Reshaping a minibinder against PyrR

How does a small protein hold a surface where exposed backbone, greasy side chains and charged groups lie side by side? The backbone needs hydrogen-bond partners, the greasy patches need cover, and the charges need either water or a polar neighbor. This is the problem posed by the target, the bifunctional protein PyrR from a Myxococcales bacterium. Every structure and binding outcome here comes from computation rather than measurement.

The target sequence: MQLVNERILIDATALGRVVRRMAVETIEKSEGLDNLVLVGIHTGGVHLCERIANAIEEVEGERPNSGRIDITLYRDDAFLGLPRPVIGETRIPNDSIAGKTVVLVDDVLFTGRTVRAALNALLDFGRPSKILLAVLVDRGRRELPVQADIVGYNVTTGPMHVVEAELKESGGTDQVVLYKRRTDAQEGGA

The starting binder, 92 residues long: MKVEHSVIDAKDSEELIEKLREFLEKNFSEELAEEVVRRIKKKSGGKAEPIKIVFQYDGNVHLIVAFIGLSPEVKKRLLKRYLKIVKKKAKQ

A model of the two together, with the target as the first chain:
Amino acid sequence: MQLVNERILIDATALGRVVRRMAVETIEKSEGLDNLVLVGIHTGGVHLCERIANAIEEVEGERPNSGRIDITLYRDDAFLGLPRPVIGETRIPNDSIAGKTVVLVDDVLFTGRTVRAALNALLDFGRPSKILLAVLVDRGRRELPVQADIVGYNVTTGPMHVVEAELKESGGTDQVVLYKRRTDAQEGGA
Amino acid sequence: MKVEHSVIDAKDSEELIEKLREFLEKNFSEELAEEVVRRIKKKSGGKAEPIKIVFQYDGNVHLIVAFIGLSPEVKKRLLKRYLKIVKKKAKQ
Repeated sequence: MQLVNERILIDATALGRVVRRMAVETIEKSEGLDNLVLVGIHTGGVHLCERIANAIEEVEGERPNSGRIDITLYRDDAFLGLPRPVIGETRIPNDSIAGKTVVLVDDVLFTGRTVRAALNALLDFGRPSKILLAVLVDRGRRELPVQADIVGYNVTTGPMHVVEAELKESGGTDQVVLYKRRTDAQEGGA
Repeated sequence: MKVEHSVIDAKDSEELIEKLREFLEKNFSEELAEEVVRRIKKKSGGKAEPIKIVFQYDGNVHLIVAFIGLSPEVKKRLLKRYLKIVKKKAKQ
């Protein structure tokens, strides 16, 4: 697959500011830290979640409870017949979200299918008071009735677009990039 | 296709990785054990979290669930849930 960089949506300088804004919004919408639990969706949401937790700690002087959740078993696509094992890691503080305000964190909101799977996985740990969704990028093109409560950057994309959050934790340069798949240009041959 | 499952209890990340490696080497293969351990270490920087693993081996689907310090009630609920999901997908 060949991707062409069409546009940088969030550069490295802006990313820090966006994360800080999302952290403040999280505090406001959760009405403080007392019952707040941040939960990052593996893998892209985990790194963003840690950055938001760090930013909240800078503002409040106290780090919120945070966890991470794997959704591989809960996806609605097939996973059997794959050449490699499916491996998923989940950690929820105190093994419970009962009565908590949970802020579910992901890097890119697309069809909503990842969020649906995450909601199913999360509820195995109890009944929260409420669940909010925070995403770094909402790229549109939903296939399910899912909306984020906290959004870092909104963009409208087409079917040939790919949005990548390229964080340093994953070997990137702290940019969010809109790529376009090469159309049926001359890639034929042997 | 049958679904088989195994549960591993560990007190911490190091014990989880050690027990998981031993279990996979003994019951499956050294190649599978090395791949699984390598991927966990890469993902976590050497600190594993409670984990579930699903794979096909010798015509069967296997679910391995490894827990670190979860309460008995949570472990029972998660195992039951994971088994239900894996059995459903094995029919597809």

In the starting model, the binder's second strand pairs with the target strand running from Val86 to Thr90. Its second helix covers target Pro85 and Ile87, and its third helix lies across target Leu73, Tyr74, Asp124 and Phe125. Each step mutates the template, meaning the best binder so far, and is judged against it. Residues belong to the binder unless marked as the target's.

The first step examines Leu70 to Met with Ile85 to Phe. Predicted binding is diminished. The loop methionine rests against target Asp95, which leucine only grazed, but Phe85, in the third helix, keeps target Tyr74 while losing target Leu73. The salt bridge from Glu49 to target Arg91 also disappears. These losses may outweigh the gains, and neither mutation is kept.

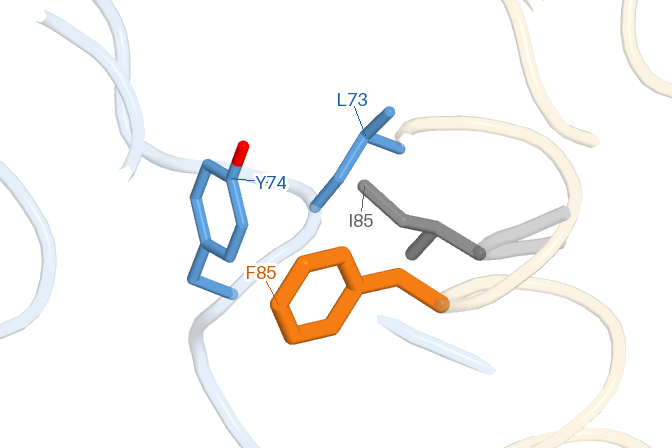
Ile85 to Phe beside target Leu73 and Tyr74, with the old side chain gray, the new one orange and target residues blue. Only one of the repeated predictions is pictured each time, with dashes for its possible hydrogen bonds; the text goes by what most predictions agree on, which may be fewer bonds.

Combining Leu70 to Val, Tyr82 to Phe and Ile85 to Asn yields a binder predicted to grip far less firmly than the template. Tyr82 and Ile85 both originally lean on target Leu73. A polar asparagine may suit that greasy spot poorly, but the variant cannot be placed reliably on the target, so its contacts are unknown.

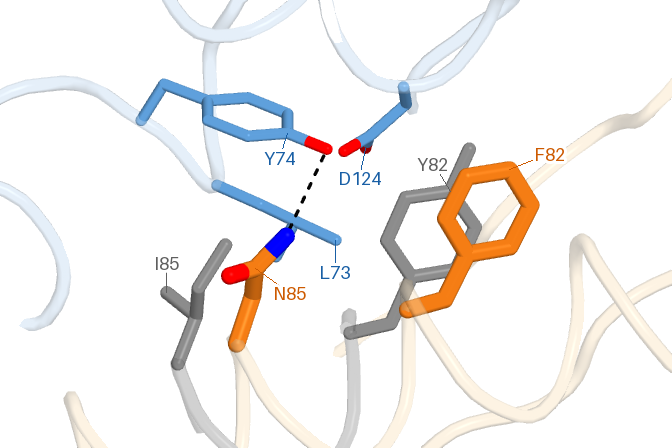
Ile85 to Asn and Tyr82 to Phe near target Leu73, Tyr74 and Asp124.

For the variant with Val74 to Ile and Ala90 to Gly, computed affinity declines sharply. In the template, Val74 meets target Asp95 and Ala90 skims target Leu80. No dependable complex emerges afterward. Glycine could loosen the third helix, or isoleucine could crowd its other end.

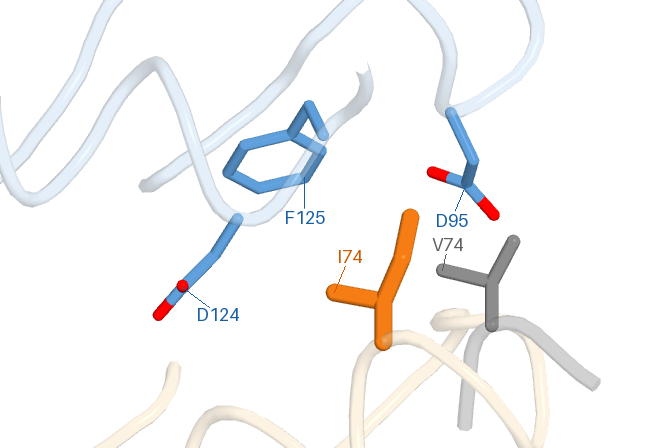
Val74 to Ile near target Asp95, Asp124 and Phe125.

With Leu32 to Gln and Ile85 to Gln, binding is expected to deteriorate greatly. Leu32, in the second helix, normally covers target Pro85, while Ile85 covers target Leu73 and Tyr74. The new binding geometry is uncertain, but turning two hydrophobic contacts polar at once is a plausible cause.

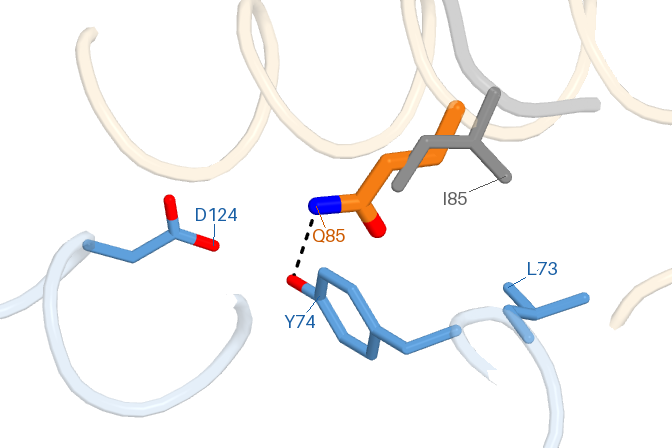
Ile85 to Gln near target Leu73, Tyr74 and Asp124.

Here Val54 to Thr and Ile85 to Trp are examined. Predicted binding is greatly diminished, with no trustworthy placement. Val54, on the pairing strand, touches target Phe79 and bonds to the backbone of target Val86. Threonine brings a hydroxyl into that nonpolar setting, and tryptophan may be too bulky beside target Leu73. Either could be responsible.

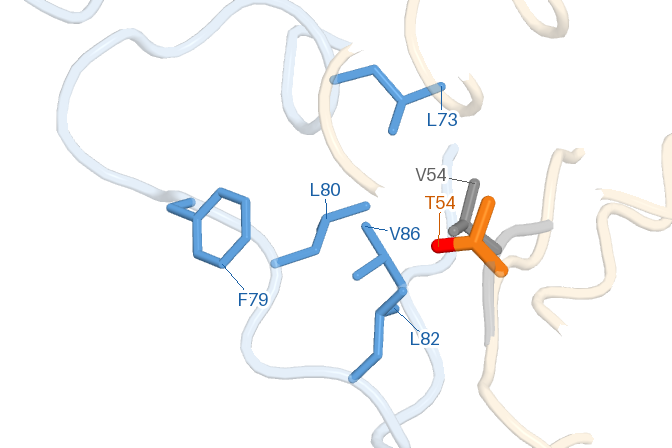
Val54 to Thr among target Leu73, Phe79, Leu80, Leu82 and Val86.

Leu70 to Ile, Arg81 to Met and Ile85 to Val together give a far looser modelled grip. Arg81, in the third helix, forms a salt bridge with target Asp124 that methionine cannot make, and valine offers less surface than isoleucine. Without a credible model of the complex, both explanations remain inferences.

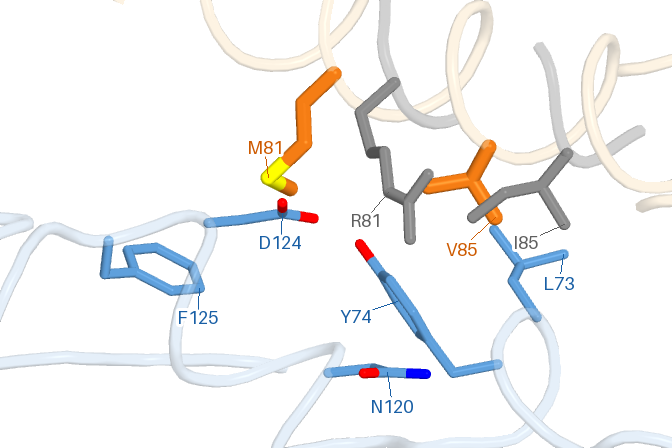
Arg81 to Met and Ile85 to Val near target Leu73, Tyr74 and Asp124.

For Arg39 to Glu, Lys43 to Val and Ile85 to Phe, predicted affinity falls steeply. Arg39, in the second helix, sits near the like charge of target Arg84, so reversing it looks attractive. Yet it also bonds to the backbone of target Pro85 and covers target Ile87, while the loop residue Lys43 touches target His42. Those contacts may be sacrificed, though the variant's position is too uncertain to tell.

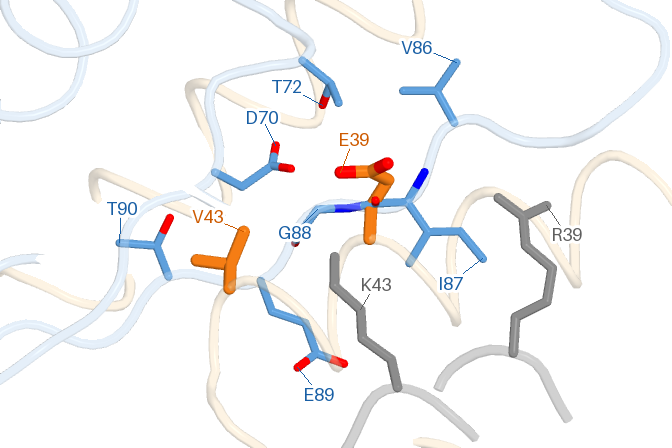
Lys43 to Val and Arg39 to Glu, laid onto the template's pose, near target Asp70, Thr72 and Val86 through Thr90.

With Leu70 to His and Leu78 to Phe, modelled binding deteriorates. His70 gains a hydrogen bond to target Asp95, and Phe78, in the third helix, meets target Phe125 as leucine did. However, Pro50 loses its backbone bond to target Thr90, and Val74 leaves target Asp95. A local gain can evidently come with costs elsewhere. The starting binder remains the template.

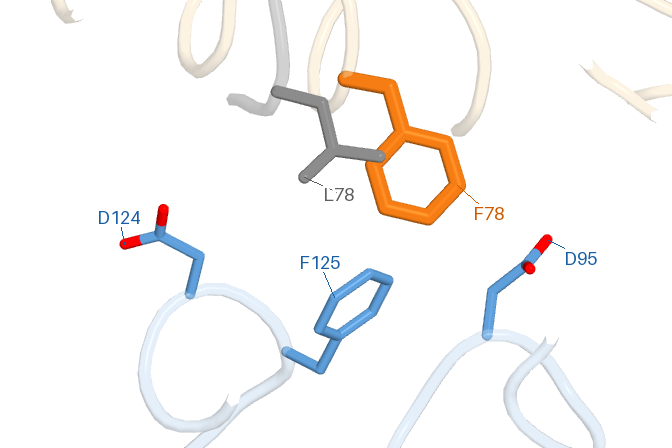
Leu78 to Phe near target Asp95, Asp124 and Phe125.

The next step examines Lys52 to Trp. Predicted binding is enhanced. On the pairing strand, lysine touches target Leu73 and Gly88. Tryptophan keeps both, along with the backbone bond to target Gly88, and adds target Thr72, Val86 and Ile87. Its broad ring apparently covers enough surface to outweigh losing the salt bridge from Glu49 to target Arg91. This variant becomes the template.

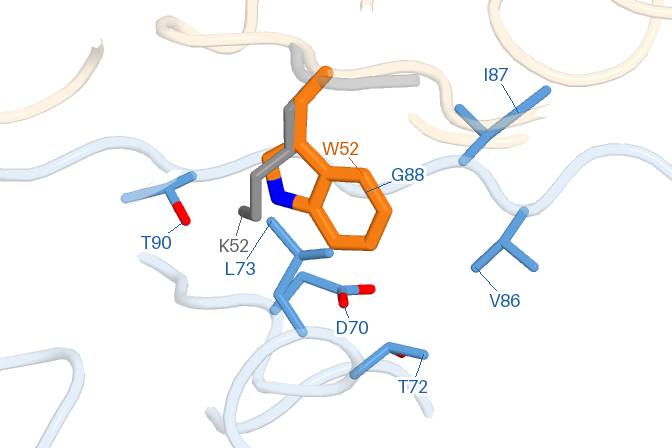
Lys52 to Trp among target Thr72, Leu73, Val86, Ile87 and Gly88.

Val36 to Ile with Tyr82 to His yields a binder expected to hold less firmly. Position 36, in the second helix, touches target Pro85 and Ile87 either way. Tyr82 lies against target Leu73 and Tyr74, whereas histidine scarcely reaches the former, and Glu49 loses a backbone bond to target Thr90. Either loss may contribute, and the pair is dropped.

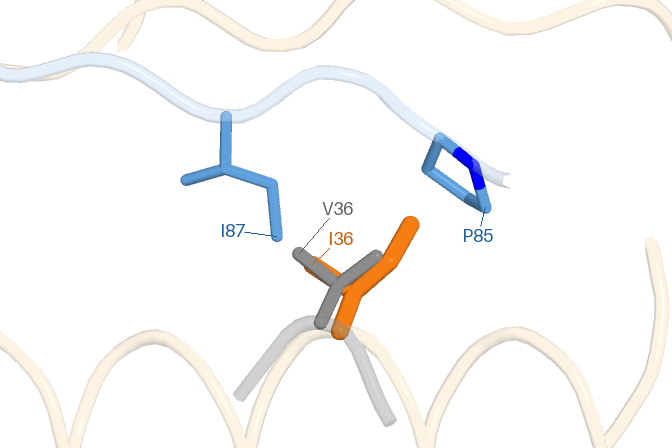
Val36 to Ile beside target Pro85 and Ile87.

For Ile40 to Lys, Pro50 to Thr and Ile85 to Phe, computed affinity improves. Position 40, in the second helix, goes from marginal contact to nothing lasting. Thr50 keeps the backbone bond to target Thr90, and Phe85 covers both target Leu73 and Tyr74. Elsewhere, Gln56 reaches target Pro83 and Val74 reaches target Phe125. Removing proline may relax the strand, but no mutation can be credited alone. All three are carried forward, including the Phe85 seen in two rejected variants.

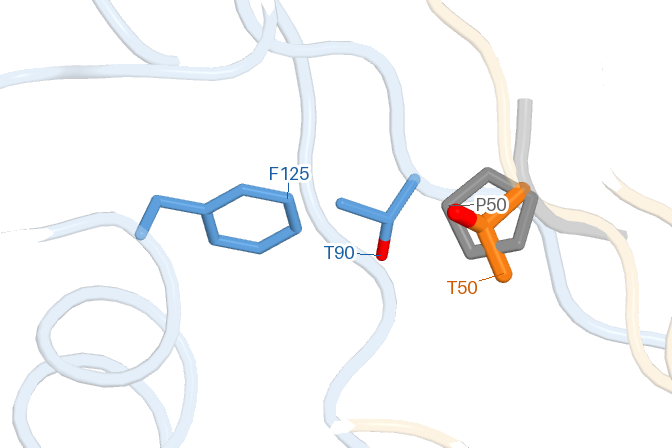
Pro50 to Thr near target Thr90 and Phe125.

With Gly46 to Glu and Trp52 to Gly, binding is predicted to deteriorate severely. The loop glutamate only brushes target Arg68 and Arg91. Gly52 retains the backbone bond to target Gly88 but gives up all of the ring's packing, which is the likelier cause given what tryptophan achieves alone. The template stands.

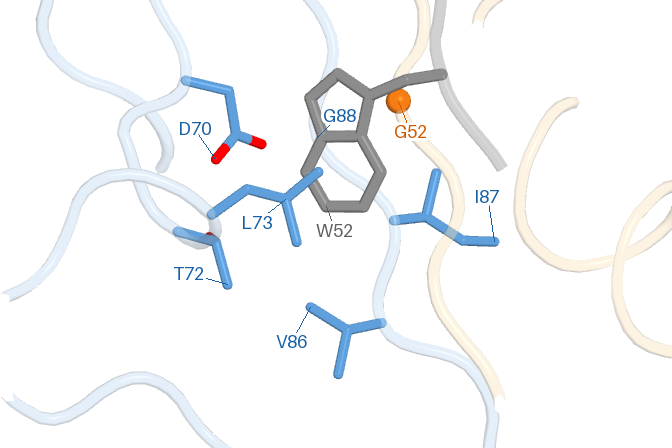
Trp52 to Gly among target Thr72, Leu73, Val86, Ile87 and Gly88.

Here Ile68 to Leu is examined. Computed binding is diminished, so isoleucine stays. Neither side chain, on the third strand, makes lasting contact with the target, and direct contacts do not explain the result. Gln56 does lose target Pro83, which suggests an effect passed through the binder's fold.

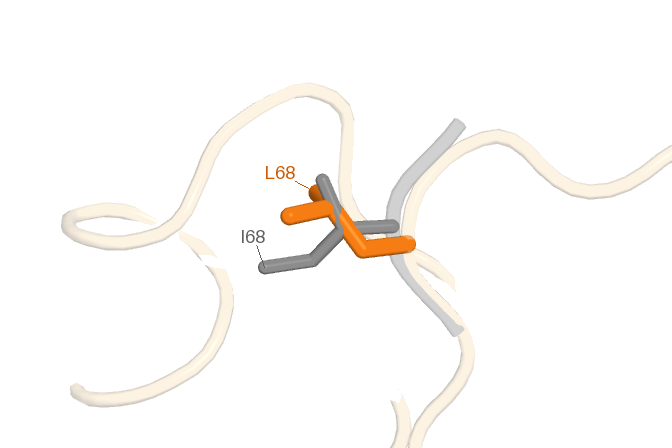
Ile68 to Leu, with no target residue close enough to draw.

Arg39 to Gln, Tyr82 to Asn and Phe85 to Leu yield a binder predicted to grip about as firmly as the template. Gln39 reproduces arginine's bond to the backbone of target Pro85 and its contact with target Ile87. Leu85 still covers target Leu73 and Tyr74, while Asn82 keeps only the former. New contacts, including a bond from the Gly45 backbone to target Arg91, may compensate. The mutations are not adopted.

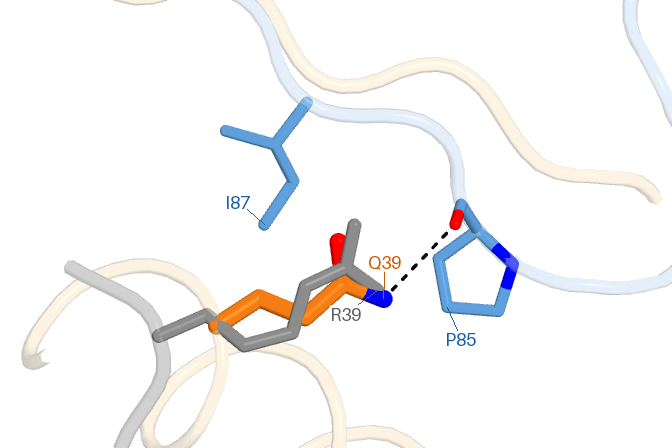
Arg39 to Gln beside target Pro85 and Ile87.

For Arg39 to Met, Arg77 to Phe and Arg81 to Tyr, modelled affinity declines sharply. Met39 loses the hydrogen bond to target Pro85. In the third helix, Phe77 still touches target Asp124 but cannot bond to its backbone, and Tyr81 trades the salt bridge with that aspartate and a bond to target Asn120 for a bond to target Tyr74. Packing seems a poor substitute for these polar links, and the variant is discarded.

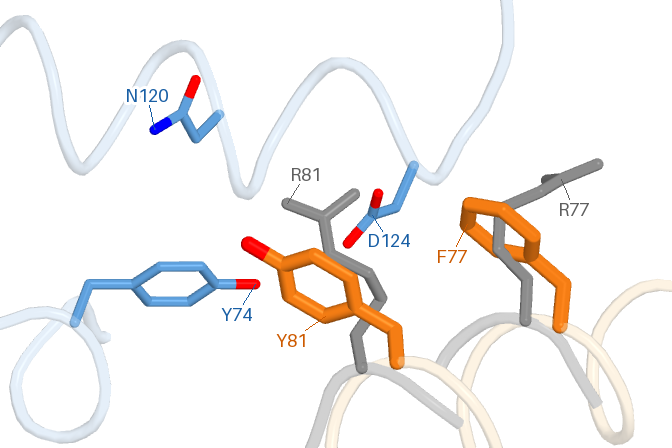
Arg81 to Tyr and Arg77 to Phe near target Tyr74, Asn120 and Asp124.

With Ala48 to Gly and Thr50 to Val, binding is expected to improve. Ala48 rests on target Asp95, whereas glycine forms a backbone bond with target Ile92, extending the strand pairing. Val50 keeps the backbone bond to target Thr90 and also packs against it. Glycine's flexibility and valine's preference for strands may both help, and both are kept.

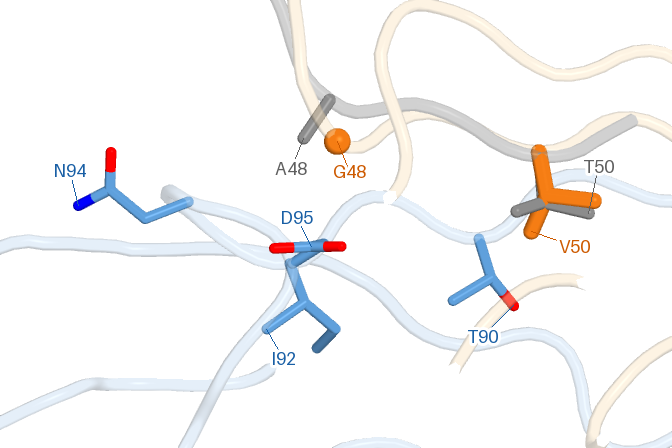
Thr50 to Val and Ala48 to Gly near target Thr90, Ile92, Asn94 and Asp95.

This is the best design overall, predicted to bind far better than the start. It carries Ile40 to Lys, Ala48 to Gly, Pro50 to Val, Lys52 to Trp and Ile85 to Phe.

Its sequence: MKVEHSVIDAKDSEELIEKLREFLEKNFSEELAEEVVRRKKKKSGGKGEVIWIVFQYDGNVHLIVAFIGLSPEVKKRLLKRYLKFVKKKAKQ

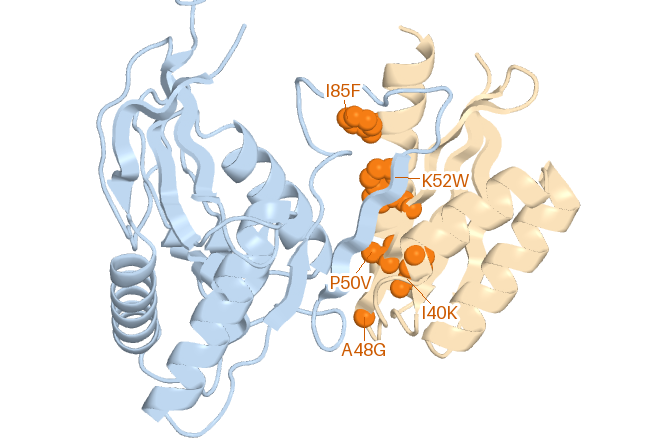
The whole final complex, with the target pale blue, the binder pale orange and side chains that differ from the start as orange spheres.

The predictions favor a binder strand whose positions 48, 50, 52 and 54 pair with the backbone of target Ile92, Thr90, Gly88 and Val86. Glycine, valine, tryptophan and valine fill those positions, with the clearest evidence for the large ring at 52. Around the strand, they favor nonpolar residues at 32 and 36 over target Pro85 and Ile87, phenylalanine or perhaps leucine at 85 against target Leu73, a hydrogen-bond donor at 39, and arginines at 77 and 81 facing target Asp124. They disfavor stripping the side chain from 52, placing polar amides at 85 and replacing those arginines with hydrophobic groups, although these warnings come from combined mutations. They also favor leaving Ile68 alone, even though it lies outside the interface.